# Mutating a minibinder against a GCN5-related N-acetyltransferase

The target is a GCN5-related N-acetyltransferase from Trueperaceae.

Target sequence: MHSPTPAAAPLHTRPAALQDAGIIYELYCGAPSYFELISIPPPTPLEVERELEAAVLDPKRCTELVVHEGEVVGYLDYKLDYPEEGDATVNLLLIPENLQSRGYGRRTITLLEERLRGRVKRVLASIYGQNSRAKRFWDSLGYRFAIDARPVLEWYAKEL

Starting binder: MPFDSLSSKIKEIQVESLIEHLRKKGVSEEEIEKAVKELEEEMDKAKDPNEMVNAYRKIKERYD

A model of the two together, with the target as the first chain:
Amino acid sequence: MHSPTPAAAPLHTRPAALQDAGIIYELYCGAPSYFELISIPPPTPLEVERELEAAVLDPKRCTELVVHEGEVVGYLDYKLDYPEEGDATVNLLLIPENLQSRGYGRRTITLLEERLRGRVKRVLASIYGQNSRAKRFWDSLGYRFAIDARPVLEWYAKEL
Amino acid sequence: MPFDSLSSKIKEIQVESLIEHLRKKGVSEEEIEKAVKELEEEMDKAKDPNEMVNAYRKIKERYD
């Protein structure tokens, strides 16, 4: 048995800027099943630009690209001190379908939780529609149902 | 999160849901109209979908 186990490749996030709109648009295009599930079309390039412009203007909003070995593999959108001071709410964690099931989502949330530990008391996850896969994902990270905002969404939460 | 198209859908869903909920609670049509107007005003101020949904939740809780 002589094949080495590959070392875990580094994963980090970096702030998204307006020039990242094209990359984010392509990430959205890579997740068609999500948009089918929530019954809206994927955003247009102009809608992505407007989203980023709004995020830059909101001091509580953090939009970040997930980067693995120099390649963008996902998009993380979260809001600090919302709905209450000391909270953080994940609006979206998007991994393109062809990159799913490789641990990127789990590693991203674990990295975020460590970054926020000591600064945030509770992390919430916004789960839109009837998304049992998302519920299983967040449950596997120790998140539990916390706030009922049906029919649009449910918030799962984890205390840090 | 793509807000523009999702915003339009959320507004429709939440207004319908609030009306149905308040009718089940026996709230007068006059008070329902006021609550819906307040919900629409709060959703117009929202910067993202979470704010729209939280506005709905807070108004609905008044009648729970």

Every structure and binding outcome here is computed, and none is measured.

## Trial 1

Q: The binder gets tyrosine in place of Asp4, methionine in place of Asp48 and tryptophan in place of Glu51. The first acid forms a salt bridge with target Arg50, the others with target Lys79. May I ask whether this is bad news for binding?

A: Yes, the prediction is very bad news, and the starting design remains the incumbent. No reliable pose emerges, but removing the salt bridges is a plausible cause.

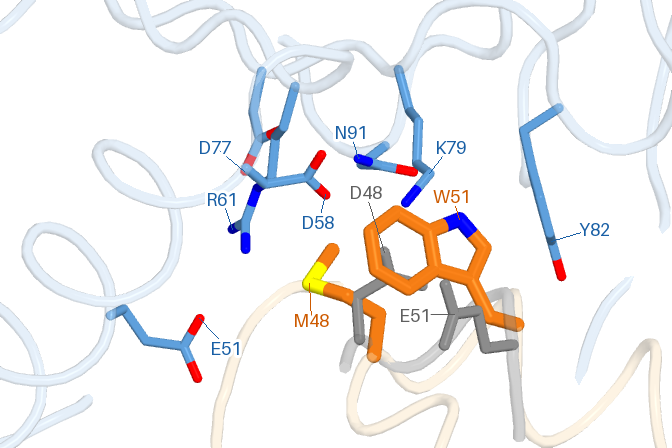
Tryptophan at binder position 51 and methionine at 48 are shown with target Asp58, Lys79 and Tyr82, with old side chains gray, new ones orange and target residues blue. These views use one predicted model apiece and draw its polar contacts as dashes; some don't hold up in repeat predictions, and the text doesn't count them.

## Trial 2

Q: Binder Ile10 rests against target Val152, and binder Asn54 hydrogen-bonds to target Tyr82. Is binding lost with valine in place of Ile10 and tryptophan in place of Asn54?

A: No, predicted binding is roughly preserved, and the incumbent stays. Valine keeps the contact, and tryptophan covers target Tyr82, Pro83, Ile147 and Trp155. Lost hydrogen bonds, including those from binder Met1's backbone, may offset this packing.

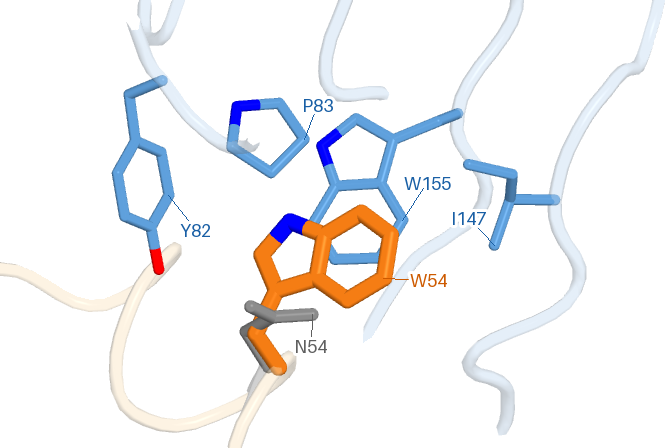
Tryptophan at binder position 54 appears with target Tyr82, Pro83, Ile147 and Trp155.

## Trial 3

Q: Binder Leu6 touches target Ile40 and Tyr128, and binder Ser17 touches target Pro151. Suppose I order threonine in place of Leu6 and glycine in place of Ser17. Is binding better or worse?

A: Worse; predicted binding drops, and neither mutation is kept. Threonine reaches only target Ile40, glycine has no stable contact, and the binder's N-terminal hydrogen bonds rearrange. Reduced packing or glycine's tendency to loosen helices could be responsible.

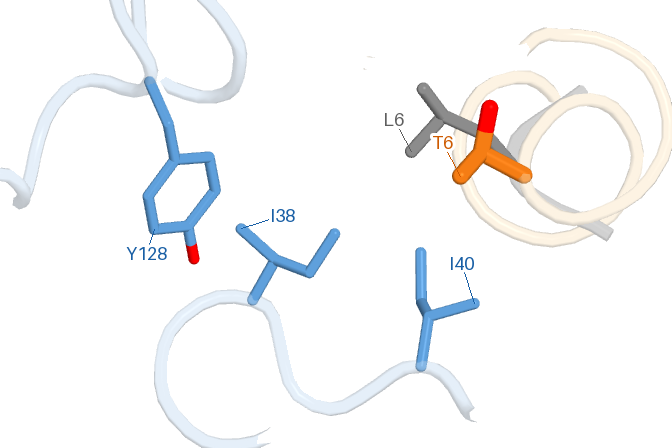
Threonine at binder position 6 appears with target Ile38, Ile40 and Tyr128.

## Trial 4

Q: The binder's third helix gets arginine in place of Asn50, tryptophan in place of Glu51, leucine in place of Val53 and glutamine in place of Arg57. In order, the originals hydrogen-bond to target Asn91 and Ser126, pair with Lys79, nestle by Trp155 and touch Ile147. Upgrade or downgrade?

A: A large predicted downgrade, so the incumbent stands. Without a trustworthy pose, crowding and the lost salt bridge are only guesses at the cause.

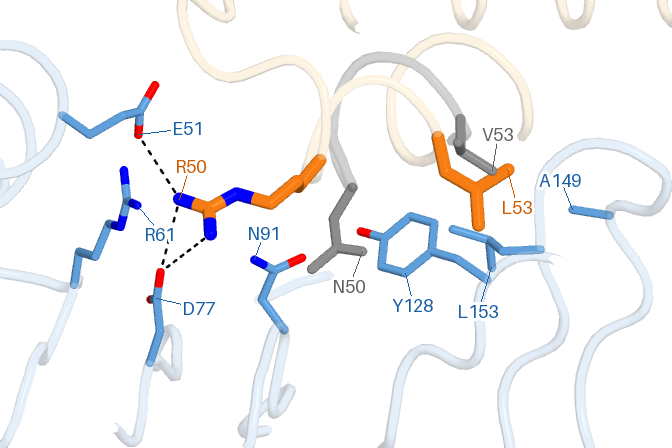
Arginine at binder position 50 and leucine at 53 appear with target Asp77, Asn91, Ala149 and Leu153.

## Trial 5

Q: Binder Pro2 lies against target Tyr28, Phe35 and Pro43, binder Lys47 grazes target Asp58 and Arg61, and binder Asp48 and Glu51 pair with target Lys79. Is it bad news to put tyrosine in place of Pro2, arginine in place of Lys47 and tryptophan in place of both Asp48 and Glu51?

A: Yes, predicted binding falls sharply, and the variant is discarded. It cannot be placed reliably on the target. As in trial 1, losing both acidic partners of target Lys79 may be to blame.

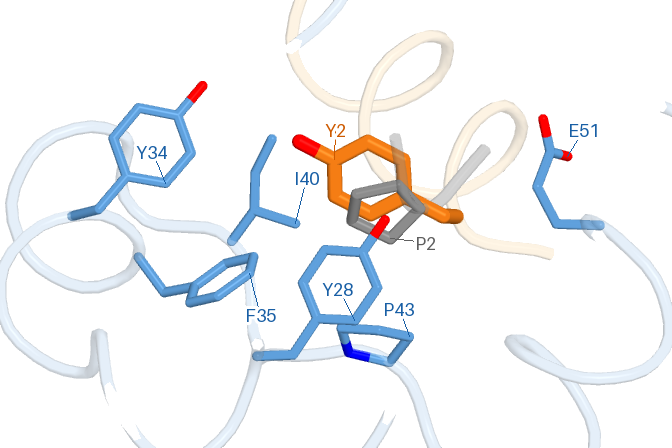
Tyrosine at binder position 2 appears with target Tyr28, Phe35 and Pro43.

## Trial 6

Q: Binder Asp4 pairs with target Arg50 but sits near the target's like-charged Glu47, while binder Arg57 touches target Ile147. Is binding lost with glycine in place of Asp4 and leucine in place of Arg57?

A: No, modelled binding is about preserved, and the incumbent stays. Glycine makes no lasting contact, and leucine meets target Ala149. Removing an attraction and a repulsion together may cancel out.

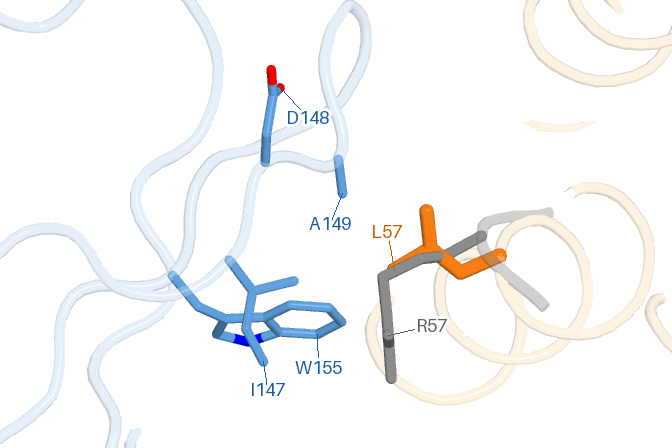
Leucine at binder position 57 appears with target Ile147, Asp148 and Ala149.

## Trial 7

Q: I'm considering isoleucine in place of Leu6, methionine in place of Ile10 and arginine in place of Tyr56. These binder residues touch target Ile40 and Tyr128, Val152, and Pro151, respectively. Should I expect better or worse binding?

A: Worse; computed binding drops, and nothing carries forward. Arginine hydrogen-bonds to the backbone of target Ala149 and Arg150, and methionine keeps target Val152. However, isoleucine misses target Tyr128 and the binder's N-terminus sheds contacts, which may outweigh the gains.

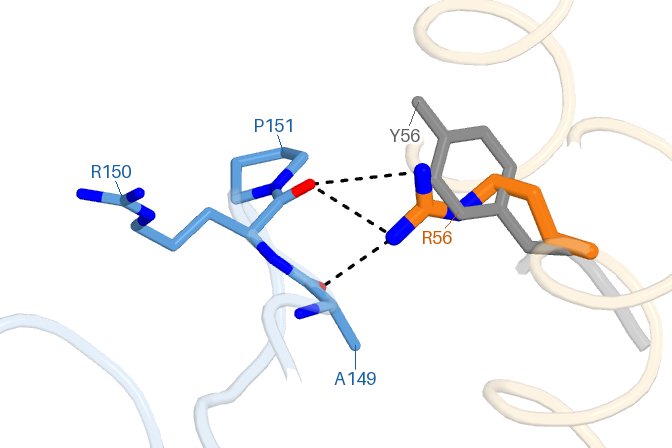
Arginine at binder position 56 appears with target Ala149, Arg150 and Pro151.

## Trial 8

Q: Binder Asp4 contacts target Glu47 and Arg50, and binder Glu51 contacts target Lys79 and Tyr82. Is alanine in place of Asp4, with threonine in place of Glu51, an upgrade or a downgrade?

A: A steep predicted downgrade, leaving the incumbent in place. Alanine only brushes target Glu47, and binder Met1 loses contacts. Threonine hydrogen-bonds to target Tyr82 but cannot form the salt bridge to Lys79. That seems the likelier cost, since trial 6 tolerates losing binder Asp4.

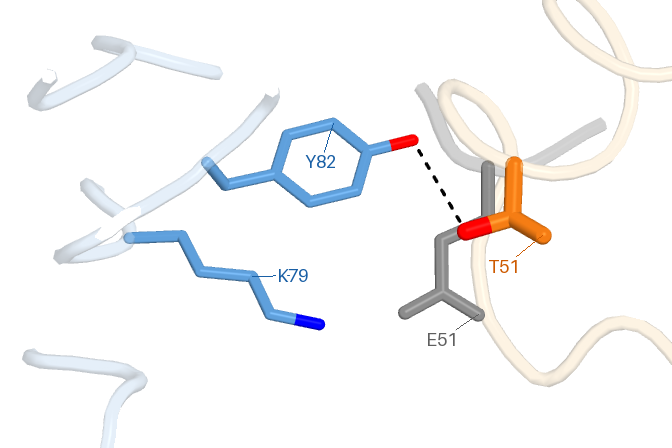
Threonine at binder position 51 appears with target Lys79 and Tyr82.

## Trial 9

Q: Binder Pro2 sits against target Tyr28, Phe35 and Pro43, while binder Lys60 has no stable partner. Might methionine in place of Pro2 and arginine in place of Lys60 be bad news?

A: No, the prediction is good news, and this becomes the incumbent. Arginine hydrogen-bonds to the backbone of target Asp148. The new methionine only skims target Glu51 and binder Met1 loses contacts, but binder Phe3 settles onto target Tyr28, Pro43 and Glu47. Either the new bond or the repacking could explain the gain.

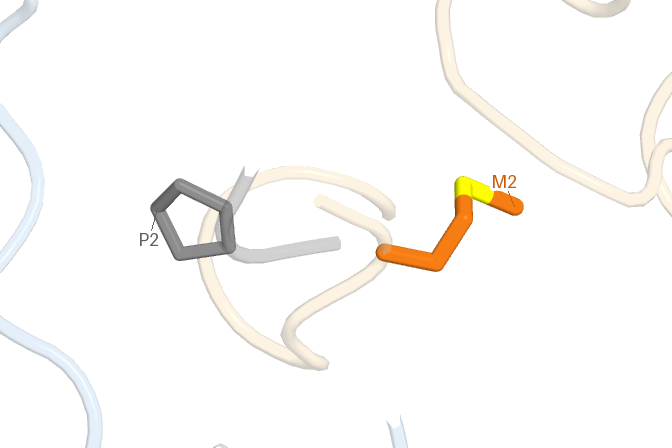
Methionine at binder position 2 is shown with the old binder laid onto the new pose and no target residue close enough to draw.

## Trial 10

Q: Binder Lys9 grazes target residues 38–40, binder Asp48 and Glu51 pair with target Lys79, and binder Val53 fits among target Ala149, Val152, Leu153 and Trp155. Is binding lost with tryptophan in place of Lys9, methionine in place of Asp48, isoleucine in place of Glu51 and phenylalanine in place of Val53?

A: Yes, predicted binding declines greatly, and the incumbent holds. No dependable pose is found. Losing the acids probably hurts again, and phenylalanine may be too large for its site.

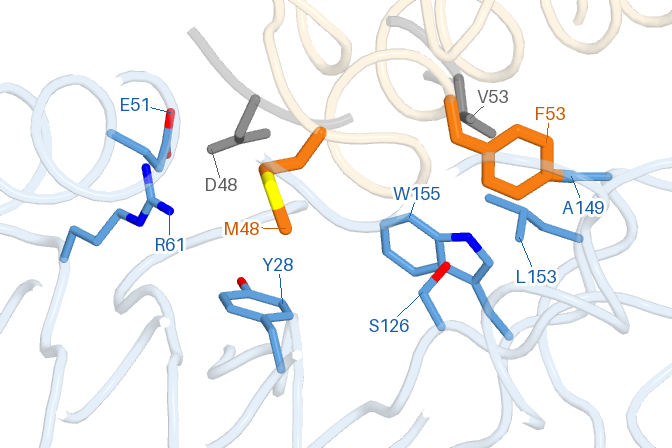
Phenylalanine at binder position 53 and methionine at 48 appear with target Arg61, Ala149, Leu153 and Trp155.

## Trial 11

Q: Binder Asn50 and Asn54 hydrogen-bond to target Ser126 and Tyr82, respectively. If I order glutamate in place of Asn50 and tyrosine in place of Asn54, is binding better or worse?

A: Worse; modelled binding drops, and the pair is set aside. Glutamate hydrogen-bonds to target Tyr82, Ser126 and Tyr128, and tyrosine touches target Pro83. The cost may lie elsewhere, as binder Ile13 leaves target Val152 and binder Arg60 releases target Asp148.

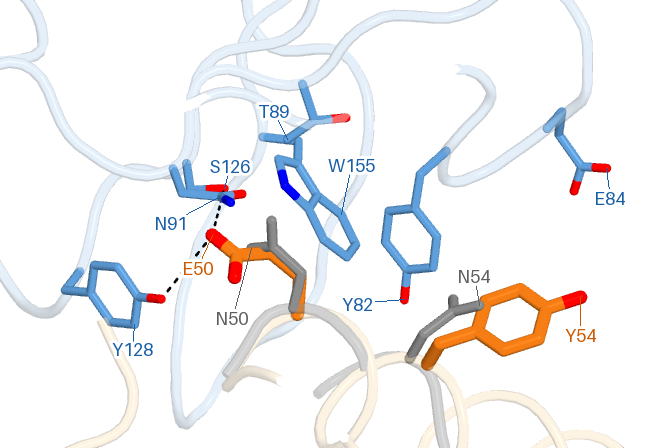
Glutamate at binder position 50 and tyrosine at 54 appear with target Tyr82, Ser126 and Tyr128.

## Trial 12

Q: The binder gets glutamate in place of both Ser5 and Asn50, threonine in place of Val53 and leucine in place of Lys58. The first three originals meet target Pro41, Ser126 and the Trp155 patch, respectively; the lysine has no steady partner. Upgrade or downgrade?

A: A predicted upgrade, and all four mutations enter the incumbent. Binder Glu50 keeps the bond to target Ser126, reaches Leu153 and uses its backbone to hydrogen-bond to Tyr82. Threonine holds the patch except for target Val152, and the other two positions gain no partners. A better fit at position 50 may help, but trial 11 shows that glutamate there guarantees nothing.

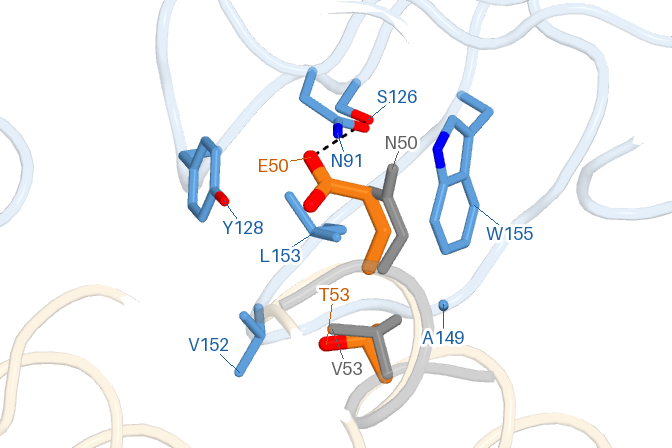
Glutamate at binder position 50 and threonine at 53 appear with target Asn91, Ser126, Leu153 and Trp155.

## Trial 13

Q: Binder Ile13 touches target Pro151 and Val152, binder Glu50 bonds to target Tyr82 and Ser126, and binder Arg57 lies on target Ile147 and Ala149. Are serine in place of Ile13, glutamine in place of Glu50 and alanine in place of Arg57 bad news?

A: Yes, very bad news for predicted binding, so none is kept. Glutamine retains target Ser126 but loses Tyr82 and Leu153, while serine and alanine scarcely reach the target. Binder Thr53 also leaves target Trp155, suggesting a broad loss of packing.

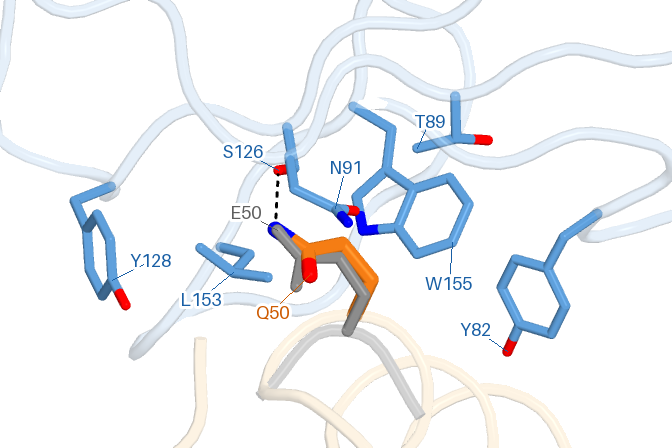
Glutamine at binder position 50 appears with target Asn91, Ser126 and Trp155.

## Trial 14

Q: Binder Phe3 rests on target Tyr28, Pro43 and Glu47, binder Glu5 touches target Pro41, and binder Lys47 pairs with target Asp58. Is binding lost with glutamate in place of Phe3, phenylalanine in place of Glu5 and asparagine in place of Lys47?

A: Yes, computed binding declines, and the incumbent stays. The new glutamate touches target Leu46 and pairs with Arg50, phenylalanine keeps target Pro41, and asparagine finds no partner. New salt bridges, here and elsewhere, apparently cannot repay the lost aromatic packing and lysine pairing.

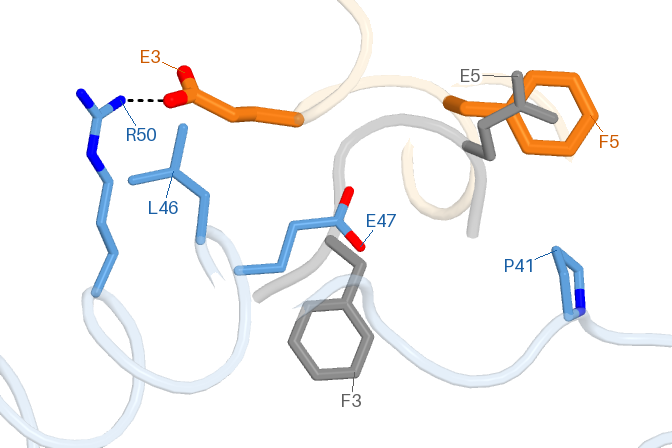
Glutamate at binder position 3 and phenylalanine at 5 appear with target Pro41, Leu46 and Arg50, with the old binder laid onto the new pose.

## Trial 15

Q: Binder Ser17 touches target Pro151, and binder Arg57 touches target Ile147 and Ala149. I'm weighing leucine in place of Ser17 and isoleucine in place of Arg57. Is binding better or worse?

A: Neither; it is predicted to be about the same, so the incumbent remains. Leucine grazes target Arg150 and Pro151, and isoleucine keeps target Ala149. Packing gains and losses elsewhere seem to balance.

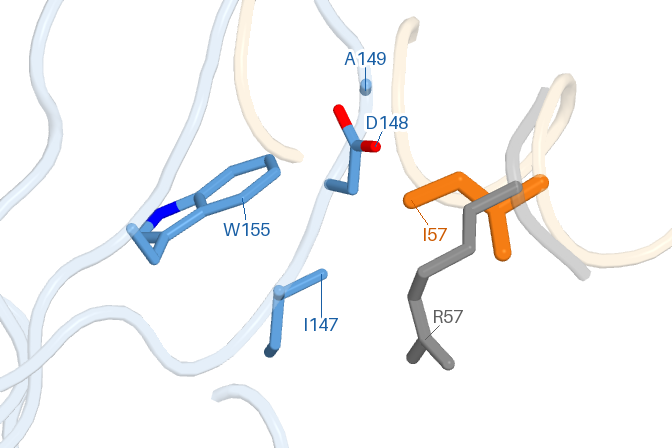
Isoleucine at binder position 57 appears with target Ile147, Asp148 and Ala149.

## Trial 16

Q: Binder Asp48 pairs with target Lys79, and binder Tyr56 lightly brushes target residues 149–151. Is glutamate in place of Asp48, with alanine in place of Tyr56, an upgrade or a downgrade?

A: A predicted downgrade, and it is not adopted. Glutamate bridges to target Arg61 and Lys79 and bonds to Asn91, but approaches the target's Asp58 and Asp77. Alanine loses contact, and binder Thr53 slips off target Ala149 and Trp155. Repulsion or disturbed packing could be the cause.

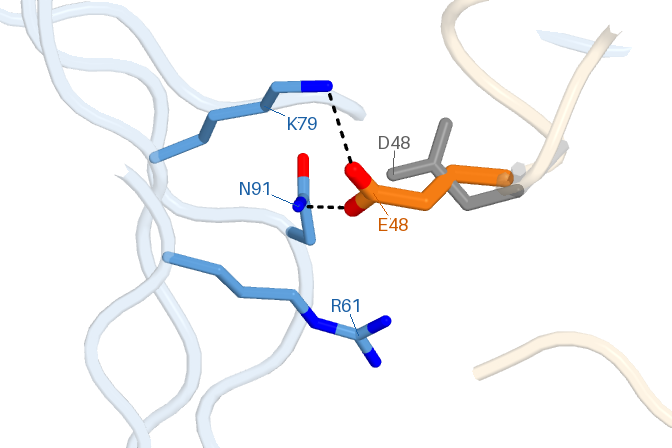
Glutamate at binder position 48 appears with target Arg61, Lys79 and Asn91.

## Trial 17

Q: Binder Glu5 touches target Pro41, and binder Asp48 and Glu51 share target Lys79. May I ask whether aspartate in place of Glu5, histidine in place of Asp48 and lysine in place of Glu51 are bad news?

A: Yes, expected binding is far weaker, and the incumbent stands. The pose is too uncertain to read, but positive charge facing target Lys79 would plausibly turn attraction into repulsion.

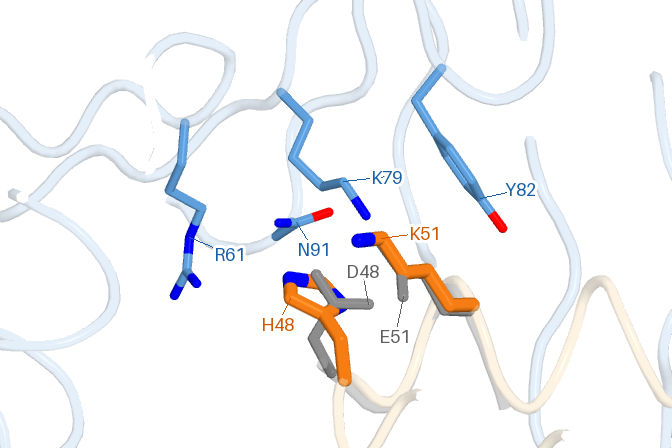
Histidine at binder position 48 and lysine at 51 appear with target Arg61, Lys79 and Tyr82, with the variant laid onto the earlier design's pose.

## Trial 18

Q: Binder Asp4 makes a backbone hydrogen bond to the target's like-charged Glu47, binder Asn54 bonds to target Tyr82, and binder Arg57 touches target Ile147 and Ala149. Is binding lost with lysine in place of Asp4 and tyrosine in place of both Asn54 and Arg57?

A: No, predicted binding is gained, and this becomes the incumbent. Binder Tyr54 lies against target Tyr82 and Pro83, binder Tyr57 meets target Ile147, and lysine just reaches target Glu47. Aromatic packing and relief of repulsion may both contribute, though tyrosine at 54 also features in the unsuccessful trial 11.

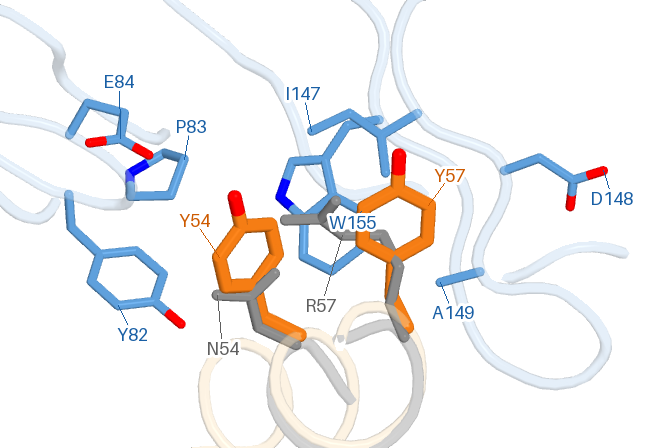
Tyrosines at binder positions 54 and 57 appear with target Tyr82, Pro83 and Ile147.

## Trial 19

Q: Binder Lys47 and Glu51 form salt bridges with target Asp58 and Lys79, respectively. If I order tyrosine in place of both Lys47 and Glu51, is binding better or worse?

A: Much worse; predicted binding drops steeply, and neither is kept. Binder Tyr47 has no stable contact, while binder Tyr51 still touches target Lys79 and Tyr82. Packing seems a poor substitute for the salt bridges, though N-terminal contacts also disappear.

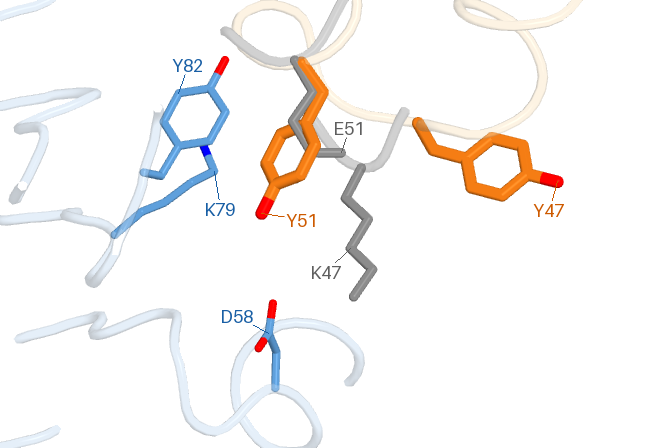
Tyrosines at binder positions 47 and 51 appear with target Asp58, Lys79 and Tyr82.

## What this target wants from a binder

The best design combines the mutations of trials 9, 12 and 18. Its interface is confidently modelled, and it is predicted to bind far better than the start.

Final binder: MMFKELSSKIKEIQVESLIEHLRKKGVSEEEIEKAVKELEEEMDKAKDPEEMTYAYYLIRERYD

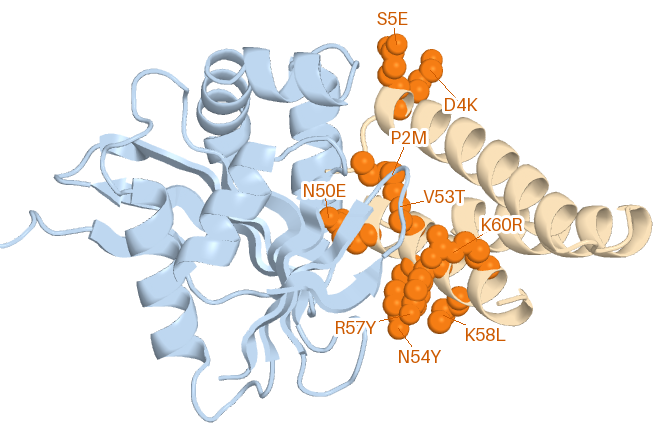
The final complex shows the target in pale blue and the binder in pale orange, with side chains that differ from the start as orange spheres.

Mutations always come in groups here, so individual preferences are inferences. Most consistently, the predictions favor binder Asp48 and Glu51 facing target Lys79. Every variant replacing that glutamate fares far worse, and even the one lengthening Asp48 to glutamate falls behind. Binder Lys47 adds a salt bridge to target Asp58.

Along the binder's third helix, they favor a hydrogen-bonding residue at 50 for target Ser126, compact valine or threonine at 53 beside target Leu153 and Trp155, and arginine at 60 to reach the target backbone. Tyrosines at 54 and 57 suit the final combination, although 57 also tolerates leucine or isoleucine.

Near the binder's N-terminus, they favor hydrophobic packing: Phe3 on target Tyr28 and Pro43, binder Leu6 on target Ile40, and binder Ile10 and Ile13 on the target's Pro151–Val152 loop. An acid at binder position 4 appears dispensable.

The predictions argue against trading the acids at binder positions 48 and 51 for bulky or positive residues, shrinking the packing side chains, or accepting new polar contacts at the expense of packing elsewhere.